The target is a cupredoxin domain-containing protein from Geodermatophilaceae.

Target sequence: MRRWRRGRGAAVAGVALLAVTAGCGGQQPGAARSSASRSVTVEADGTQVIALGETDQYRFTPEEPHVHPGPVRIDFRNTSTTNTHSLAFKPGGPTAEIPFVNPGEKKSIKFDIQTPGEYRFFCTFHESLGQRGVLVVDPS

Starting minibinder: DLIEDLERTVRELVELALSSDDPAEVRAAFARGTARFVAATKRLTEEQKPEVRRLFREYYEARDAFERGRIEEFAARYYAQ

Predicted complex (target, then binder):
């Protein structure tokens, strides 16, 4: 009942191993990694597919997806009824973008990324309101 | 002109948000503005895209400012440009 309004230590998710590493002071919270990994699937041709969504508070979900070098597709589903969103990367990242995703639409971009690193993305309309994320490309 | 229509839409929404004592009236106007912006995405040209993006940003910032009770702060910046 009072559970989730508890302390931070319990935020290791206190549940099985799926939550074992989420937000715990120990690095590599398994739940946080597992959550980011669950939003990424790999197709038979090797394409890493990120299922990206918007929460109703100007936040991408997930905010920090992880992939490895190789082909990537981002599938953005906009479930808002009142917001149009977009998806763009900061300079130095992919040049692909989704200029407009109207309420109820789903749009996709595909690109190849070979250099490990962090690639920041944002909604061009809601960045000032906090709608940002980071694509983390882990070493192979 | 699409750009002029959207500019007028934002201006009229800001003016209404500053002057109205009825939040439901203002929210209804924003809903109509949303429909206008959505329609614009279906007919804009590549040349118009940067300005339409800027106007989208202004529109959402105005709506957020209104909902947070800060429309006067937004309007000060908006009219200063």
């Amino acid at each position: 009942m009072r559970r989730w309004r508890r302390g931070r230590g319990a935020a290791v998710a206190g549940v099985a191993l799926l939550a074992v590493t989420a937000g715990c002071g120990g690095q590599q919270p398994g739940a946080a990694r597992s959550s980011a990994s669950r939003s990424v699937t790999v197709e038979a041709d090797g394409t890493q597919v990120i299922a990206l969504g918007e929460t109703d508070q100007y936040r991408f979900t997930p905010e920090e997806p992880h992939v490895h070098p190789g082909p990537v597709r981002i599938d953005f589903r906009n479930t808002s009824t009142t917001n149009t969103h977009s998806l763009a990367f900061k300079p130095g990242g992919p040049t692909a973008e989704i200029p407009f995703v109207n309420p109820g639409e789903k749009k996709s971009i595909k690109f190849d990324i070979q250099t490990p690193g962090e690639y920041r993305f944002f909604c061009t309309f809601h960045e000032s309101l906090g709608q940002r994320g980071v694509l983390v490309v882990d070493p192979s | 002109d699409l750009i002029e229509d959207l500019e007028r839409t934002v201006r009229e929404l800001v003016e209404l948000a500053l002057s109205s004592d009825d939040p439901a009236e203002v929210r209804a106007a924003f809903a109509r503005g949303t429909a206008r912006f959505v329609a614009a995405t279906k007919r804009l040209t590549e040349e118009q895209k940067p300005e339409v993006r800027r106007l989208f940003r202004e529109y959402y910032e105005a709506r957020d400012a209104f909902e947070r009770g800060r429309i006067e702060e937004f309007a000060a910046r908006y009219y200063a440009q």

All structures and binding effects described here were predicted by computation, and none was measured in the laboratory.

## Mutant 1: p.Phe56Met/p.Tyr60Ile

In the binder's third helix, Phe56 lay against target Thr84, Phe100 and Phe125. Tyr60 touched target Asn83, Thr84, Phe125 and His126 and hydrogen-bonded to the Thr84 backbone. Predicted binding was weaker, so the starting design remained the template, the best design so far. The binder shifted, and Met56 kept its predecessor's partners while Ile60 retained only Phe125 and His126. The lost hydrogen bond may have mattered, but neither mutation was isolated.

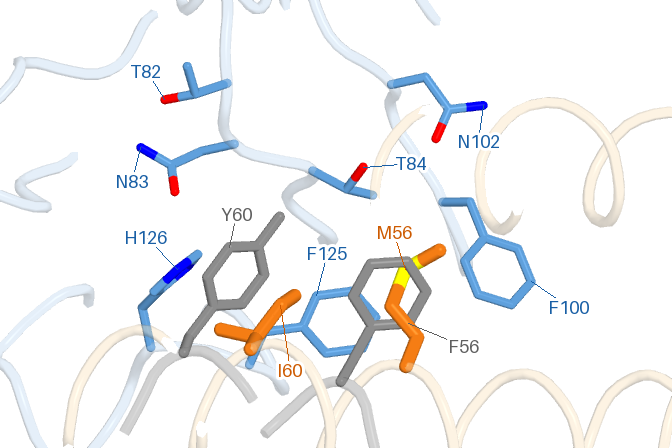
The p.Phe56Met/p.Tyr60Ile sites near target Thr84, Phe100 and Phe125, with old side chains gray, new ones orange and target residues blue. Here and below, any dashes link polar atoms that lie close in one sampled model; only those that persist from model to model count as bonds in the text.

## Mutant 2: p.Arg57Thr/p.Arg63Glu

Both arginines sat in helix 3, Arg57 against target Phe125 and Arg63 hydrogen-bonded to target Asn83 and the Thr82 backbone. The mutant came out far behind in the prediction and could not be placed reliably. Glutamate cannot replace arginine as a hydrogen-bond donor, though either mutation could have been responsible.

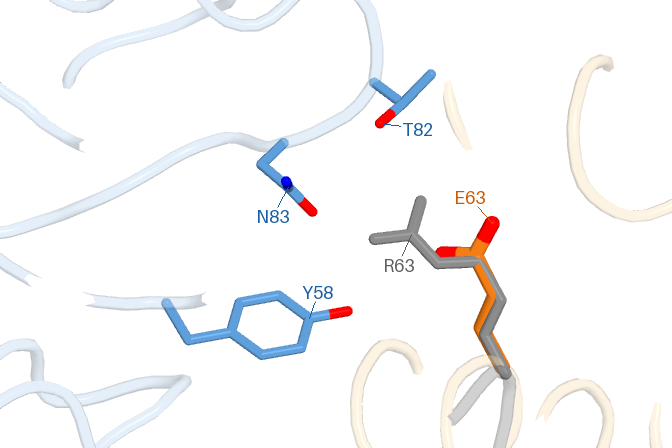
The p.Arg63Glu site, overlaid on the template's pose, near target Tyr58, Thr82 and Asn83.

## Mutant 3: p.Arg53His

Binder Arg53, in helix 3, formed a salt bridge with target Glu97 and touched Phe100 and Phe125. Histidine strengthened predicted binding, and this mutant became the template. In a shifted pose, His53 gave up the salt bridge, kept both phenylalanines, reached Pro99 and hydrogen-bonded to Thr124. A compact polar ring seemed to suit this largely nonpolar patch better than a long charged chain.

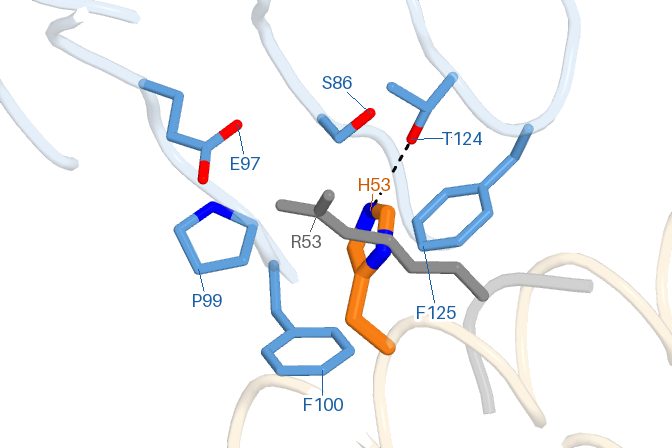
The p.Arg53His site among target Glu97, Pro99, Phe100, Thr124 and Phe125.

## Mutant 4: p.Tyr60Lys

The template's Tyr60 hydrogen-bonded to the target's Thr84 backbone and rested against Phe125 and His126. With lysine, predicted binding was much weaker and no dependable pose emerged. A flexible, charged chain was probably a poor substitute for a flat ring beside these aromatic residues.

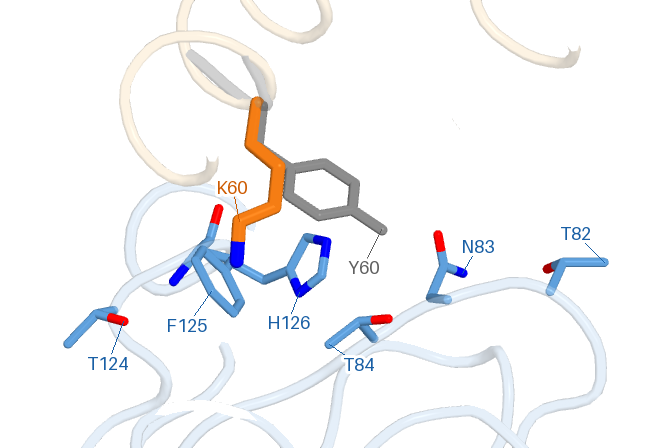
The p.Tyr60Lys site, overlaid on the template's pose, near target Thr84, Phe125 and His126.

## Mutant 5: p.Val52Trp

Val52, in binder helix 3, only grazed target Phe100. The mutant fell behind in the prediction. Trp52 reached target Phe100 and Phe125, but binder His53 lost Pro99 and Phe100, and binder Phe56 also lost Phe100. The bulky indole apparently competed for surface that its neighbours already covered.

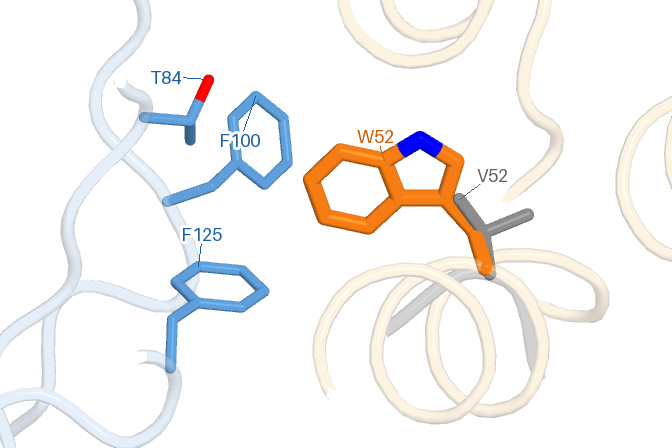
The p.Val52Trp site near target Phe100 and Phe125, with the old binder overlaid on the new pose.

## Mutant 6: p.Arg57Asn/p.Arg63Met

Binder Arg57 now touched target Thr124 and Phe125, while Arg63 hydrogen-bonded to target Tyr58 and Asn83. Predicted binding weakened sharply, leaving the binder's position uncertain. Asparagine has less reach than arginine and methionine lacks its donors, but their effects could not be separated.

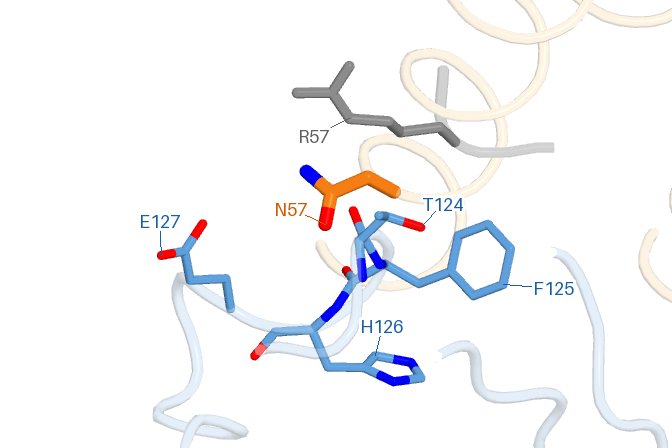
The p.Arg57Asn site near target Thr124, Phe125 and His126.

## Mutant 7: p.Ile3Val/p.Ala35Pro

Neither Ile3 in binder helix 1 nor Ala35 in helix 2 had lasting contact with the target. The pair came out ahead in the prediction and was carried into the template. The new residues also stayed off the interface, but the pose moved: binder Thr34 met target Thr82, Val38 met Pro103 and Tyr60 regained Asn83, while some contact with target Thr124 was lost. Proline may have adjusted helix 2, although the contacts did not explain the gain or assign it to either mutation.

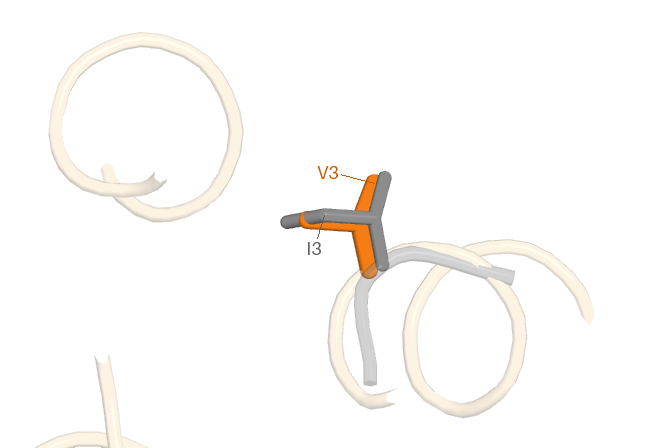
The p.Ile3Val site, with the old binder overlaid on the new pose and no target residue close enough to draw.

## Mutant 8: p.Thr34Tyr

Thr34, in binder helix 2, touched only target Thr82. Predicted binding was stronger with tyrosine, making this the new template. Tyr34 lay across target Thr82, Asn83 and Pro103 and hydrogen-bonded to Thr84, including its backbone. As the pose shifted, binder Tyr60 also gained a hydrogen bond to target Asn83. The ring probably bridged the target's loops while delivering its hydroxyl to a polar partner.

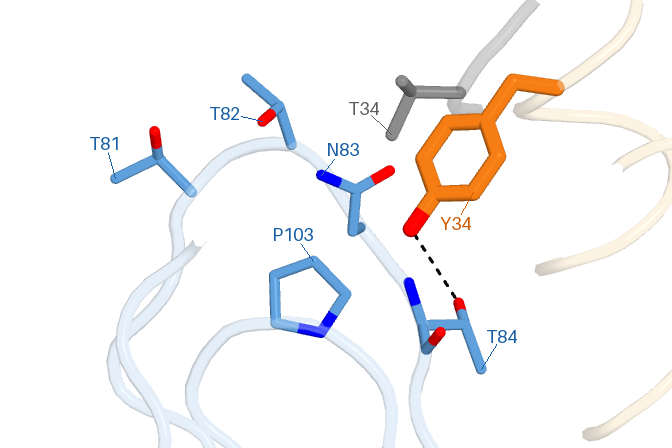
The p.Thr34Tyr site among target Thr82, Asn83, Thr84 and Pro103.

## Mutant 9: p.Tyr34Leu/p.Arg68Phe

Binder Tyr34 spanned target Thr82 to Thr84 and Pro103, whereas Arg68, in helix 3, just brushed target Ser128 and Leu129. The prediction put this mutant far behind. Leu34 kept only Thr82, and Phe68 found no steady partner. Losing tyrosine's reach and hydrogen bonds was a likely cost, though Phe68 may have contributed.

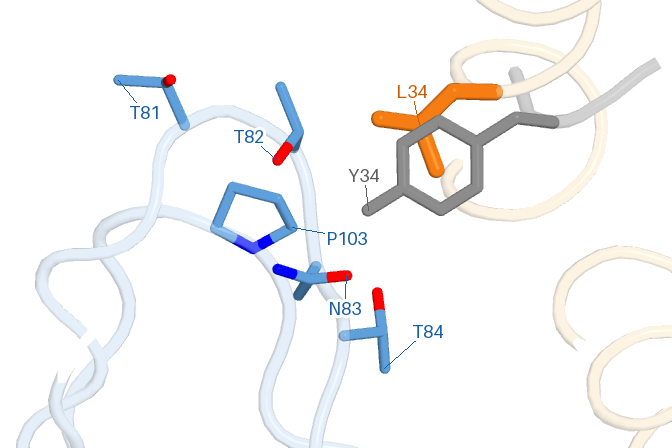
The p.Tyr34Leu site near target Thr82, Asn83, Thr84 and Pro103.

## Mutant 10: p.His53Lys

Binder His53 touched target Pro99, Phe100, Thr124 and Phe125, with a hydrogen bond to Thr124. Lysine weakened predicted binding. It restored the salt bridge to target Glu97 but lost Thr124. Together with the original arginine, this suggested that a ring bonded to Thr124 was worth more than the charge pair.

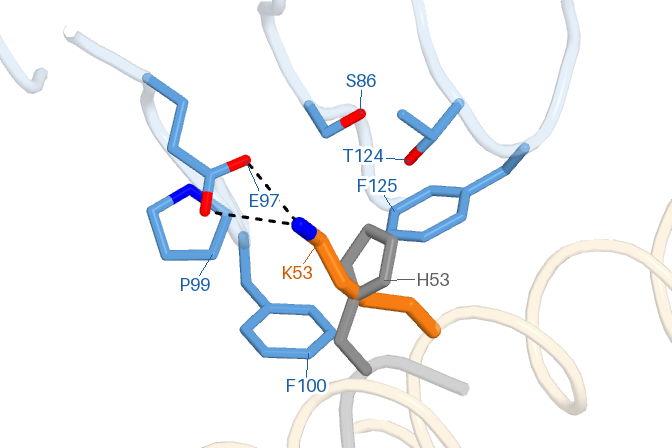
The p.His53Lys site among target Glu97, Pro99, Phe100, Thr124 and Phe125.

## Mutant 11: p.Tyr34Ser

The template's Tyr34 hydrogen-bonded to target Thr84 and covered Thr82, Asn83 and Pro103. Serine came out behind in the prediction. It made only glancing contact with Thr82. Like the original threonine, it offered a hydroxyl but seemed too short to bring it to Thr84.

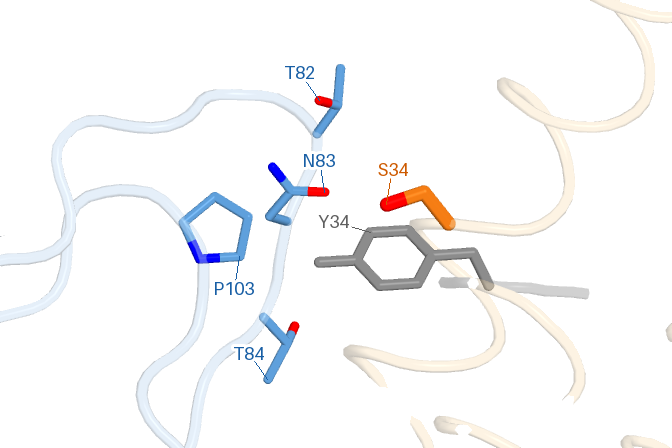
The p.Tyr34Ser site near target Thr82, Asn83, Thr84 and Pro103.

## Mutant 12: p.Lys42Asp/p.Tyr60Ser

Lys42, in binder helix 2, lightly touched target Asn102 and Glu105. Tyr60 hydrogen-bonded to target Asn83 and Thr84 and leaned on Phe125 and His126. Predicted binding was far weaker. The pose shifted, Asp42 had no stable contact, and Ser60 only skimmed Phe125 and His126. Removing the ring probably hurt, and a negative charge near Glu105 may have added repulsion.

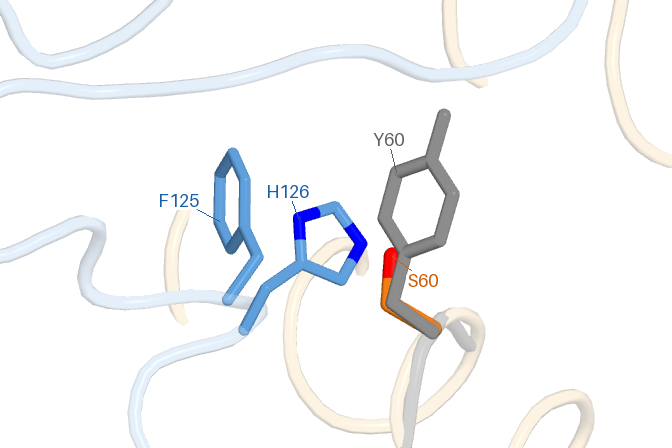
The p.Tyr60Ser site near target Phe125 and His126, with the old binder overlaid on the new pose.

## Mutant 13: p.Phe56Tyr

Binder Phe56 nestled among target Thr84, Phe100 and Phe125. Adding a hydroxyl left the mutant far behind in the prediction. Tyr56 kept those partners and even hydrogen-bonded to target Thr84 and Asn102, although binder Tyr60 lost its bond to target Asn83. The contacts did not explain so large a drop. Burying the hydroxyl may have cost more in crowding and lost hydration than its bonds repaid.

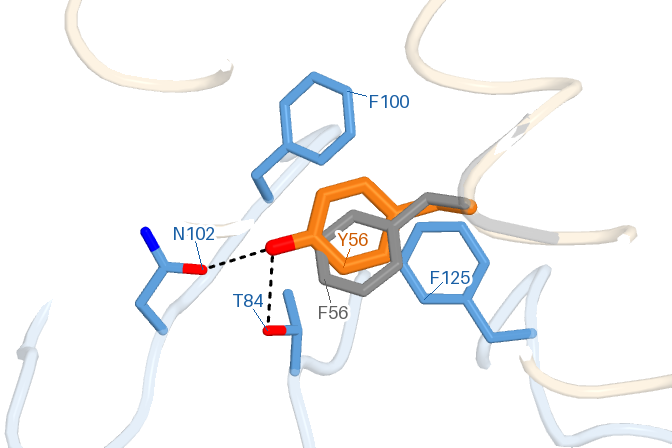
The p.Phe56Tyr site near target Thr84, Phe100, Asn102 and Phe125, with the old binder overlaid on the new pose.

## Mutant 14: p.His53Met/p.Arg63Pro

Binder His53 hydrogen-bonded to target Thr124 amid Pro99, Phe100 and Phe125, and Arg63 hydrogen-bonded to target Asn83. Predicted binding dropped steeply, with no trustworthy placement. Both side-chain bonds were presumably lost, and proline may also have distorted helix 3, so neither mutation could be singled out.

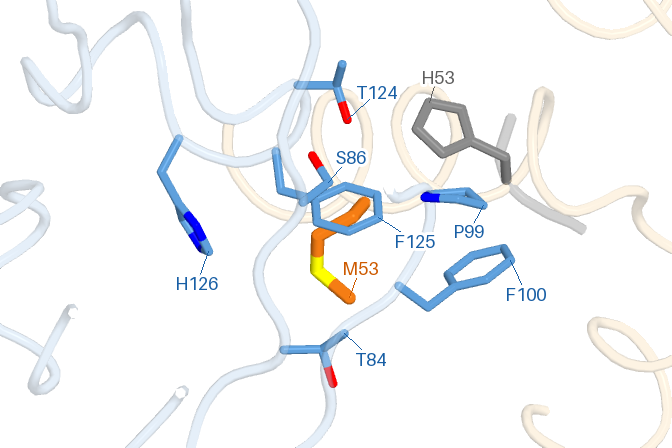
The p.His53Met site, overlaid on the template's pose, near target Pro99, Phe100, Thr124 and Phe125.

## Mutant 15: p.Arg57Leu

The template's Arg57 lay against target Phe125. The leucine mutant trailed in the prediction. Leu57 still touched Phe125, while binder Tyr60 lost its hydrogen bond to target Asn83. Arginine's long chain and cationic tip may have suited the aromatic ring better, but the contacts gave no clear reason.

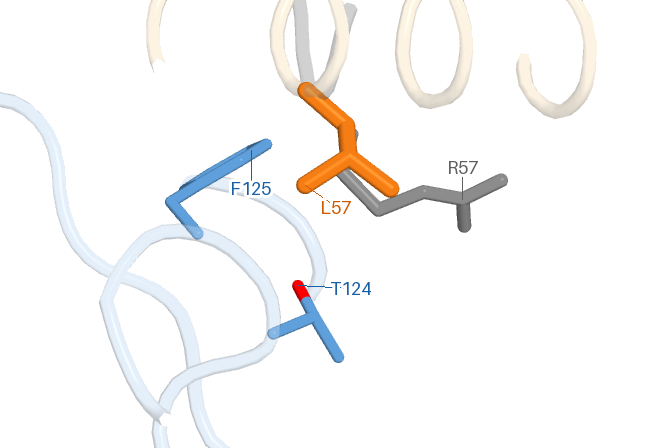
The p.Arg57Leu site near target Thr124 and Phe125.

## Mutant 16: p.Tyr60Leu

Binder Tyr60 linked target Asn83 and Thr84 to Phe125 and His126. Predicted binding was weaker with leucine. Leu60 retained only Phe125, and binder Val52 and Phe56 lost target Phe100 and Phe125, respectively. As with isoleucine, nonpolar bulk apparently could not replace tyrosine's ring and hydroxyl together.

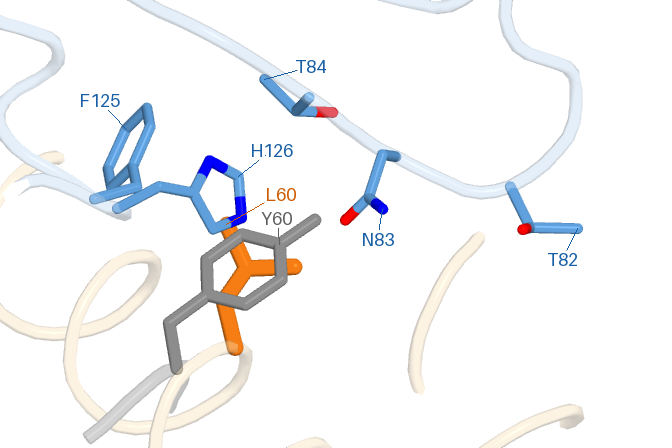
The p.Tyr60Leu site near target Asn83, Thr84, Phe125 and His126.

## What the predictions favored

The best design was mutant 8, carrying p.Ile3Val/p.Thr34Tyr/p.Ala35Pro/p.Arg53His. It came out far ahead of the starting design in the prediction, with a confidently modelled interface.

Final minibinder: DLVEDLERTVRELVELALSSDDPAEVRAAFARGYPRFVAATKRLTEEQKPEVHRLFREYYEARDAFERGRIEEFAARYYAQ

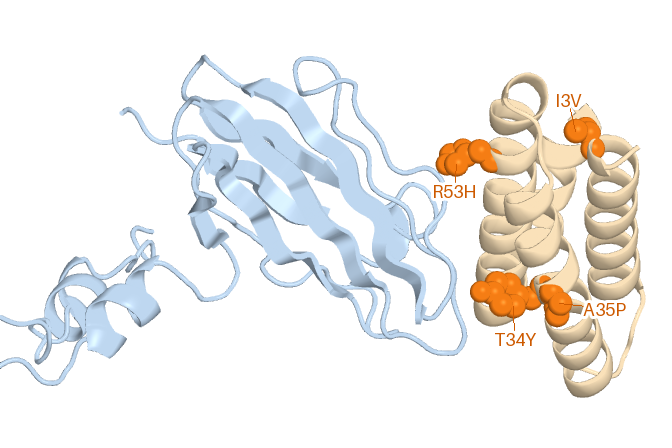
The final complex, with the target pale blue, the binder pale orange and side chains that differ from the start as orange spheres.

The predictions favored covering target Phe100 and Phe125 with binder Phe56 and His53, the latter also bonding to target Thr124. At the polar loop from target Thr82 to Thr84, they favored tyrosines at binder positions 34 and 60, combining broad contact with hydrogen bonds. Arginine remained preferable at 57, beside target Phe125. Arg63, bonded to target Asn83, also appeared worth keeping, although it was never changed alone. Binder Val38, Thr41, Leu44 and Lys49 lined target Pro99 to Asn102 but went untested, and Val3 and Pro35 were supported only as a pair.

The predictions argued against tryptophan's bulk at binder position 52, a long cationic chain at 53, an added hydroxyl at 56, and small or aliphatic replacements for either tyrosine. They favored rings that fitted the available space, with hydroxyls directed at the target's polar loop and kept out of the site between its phenylalanines.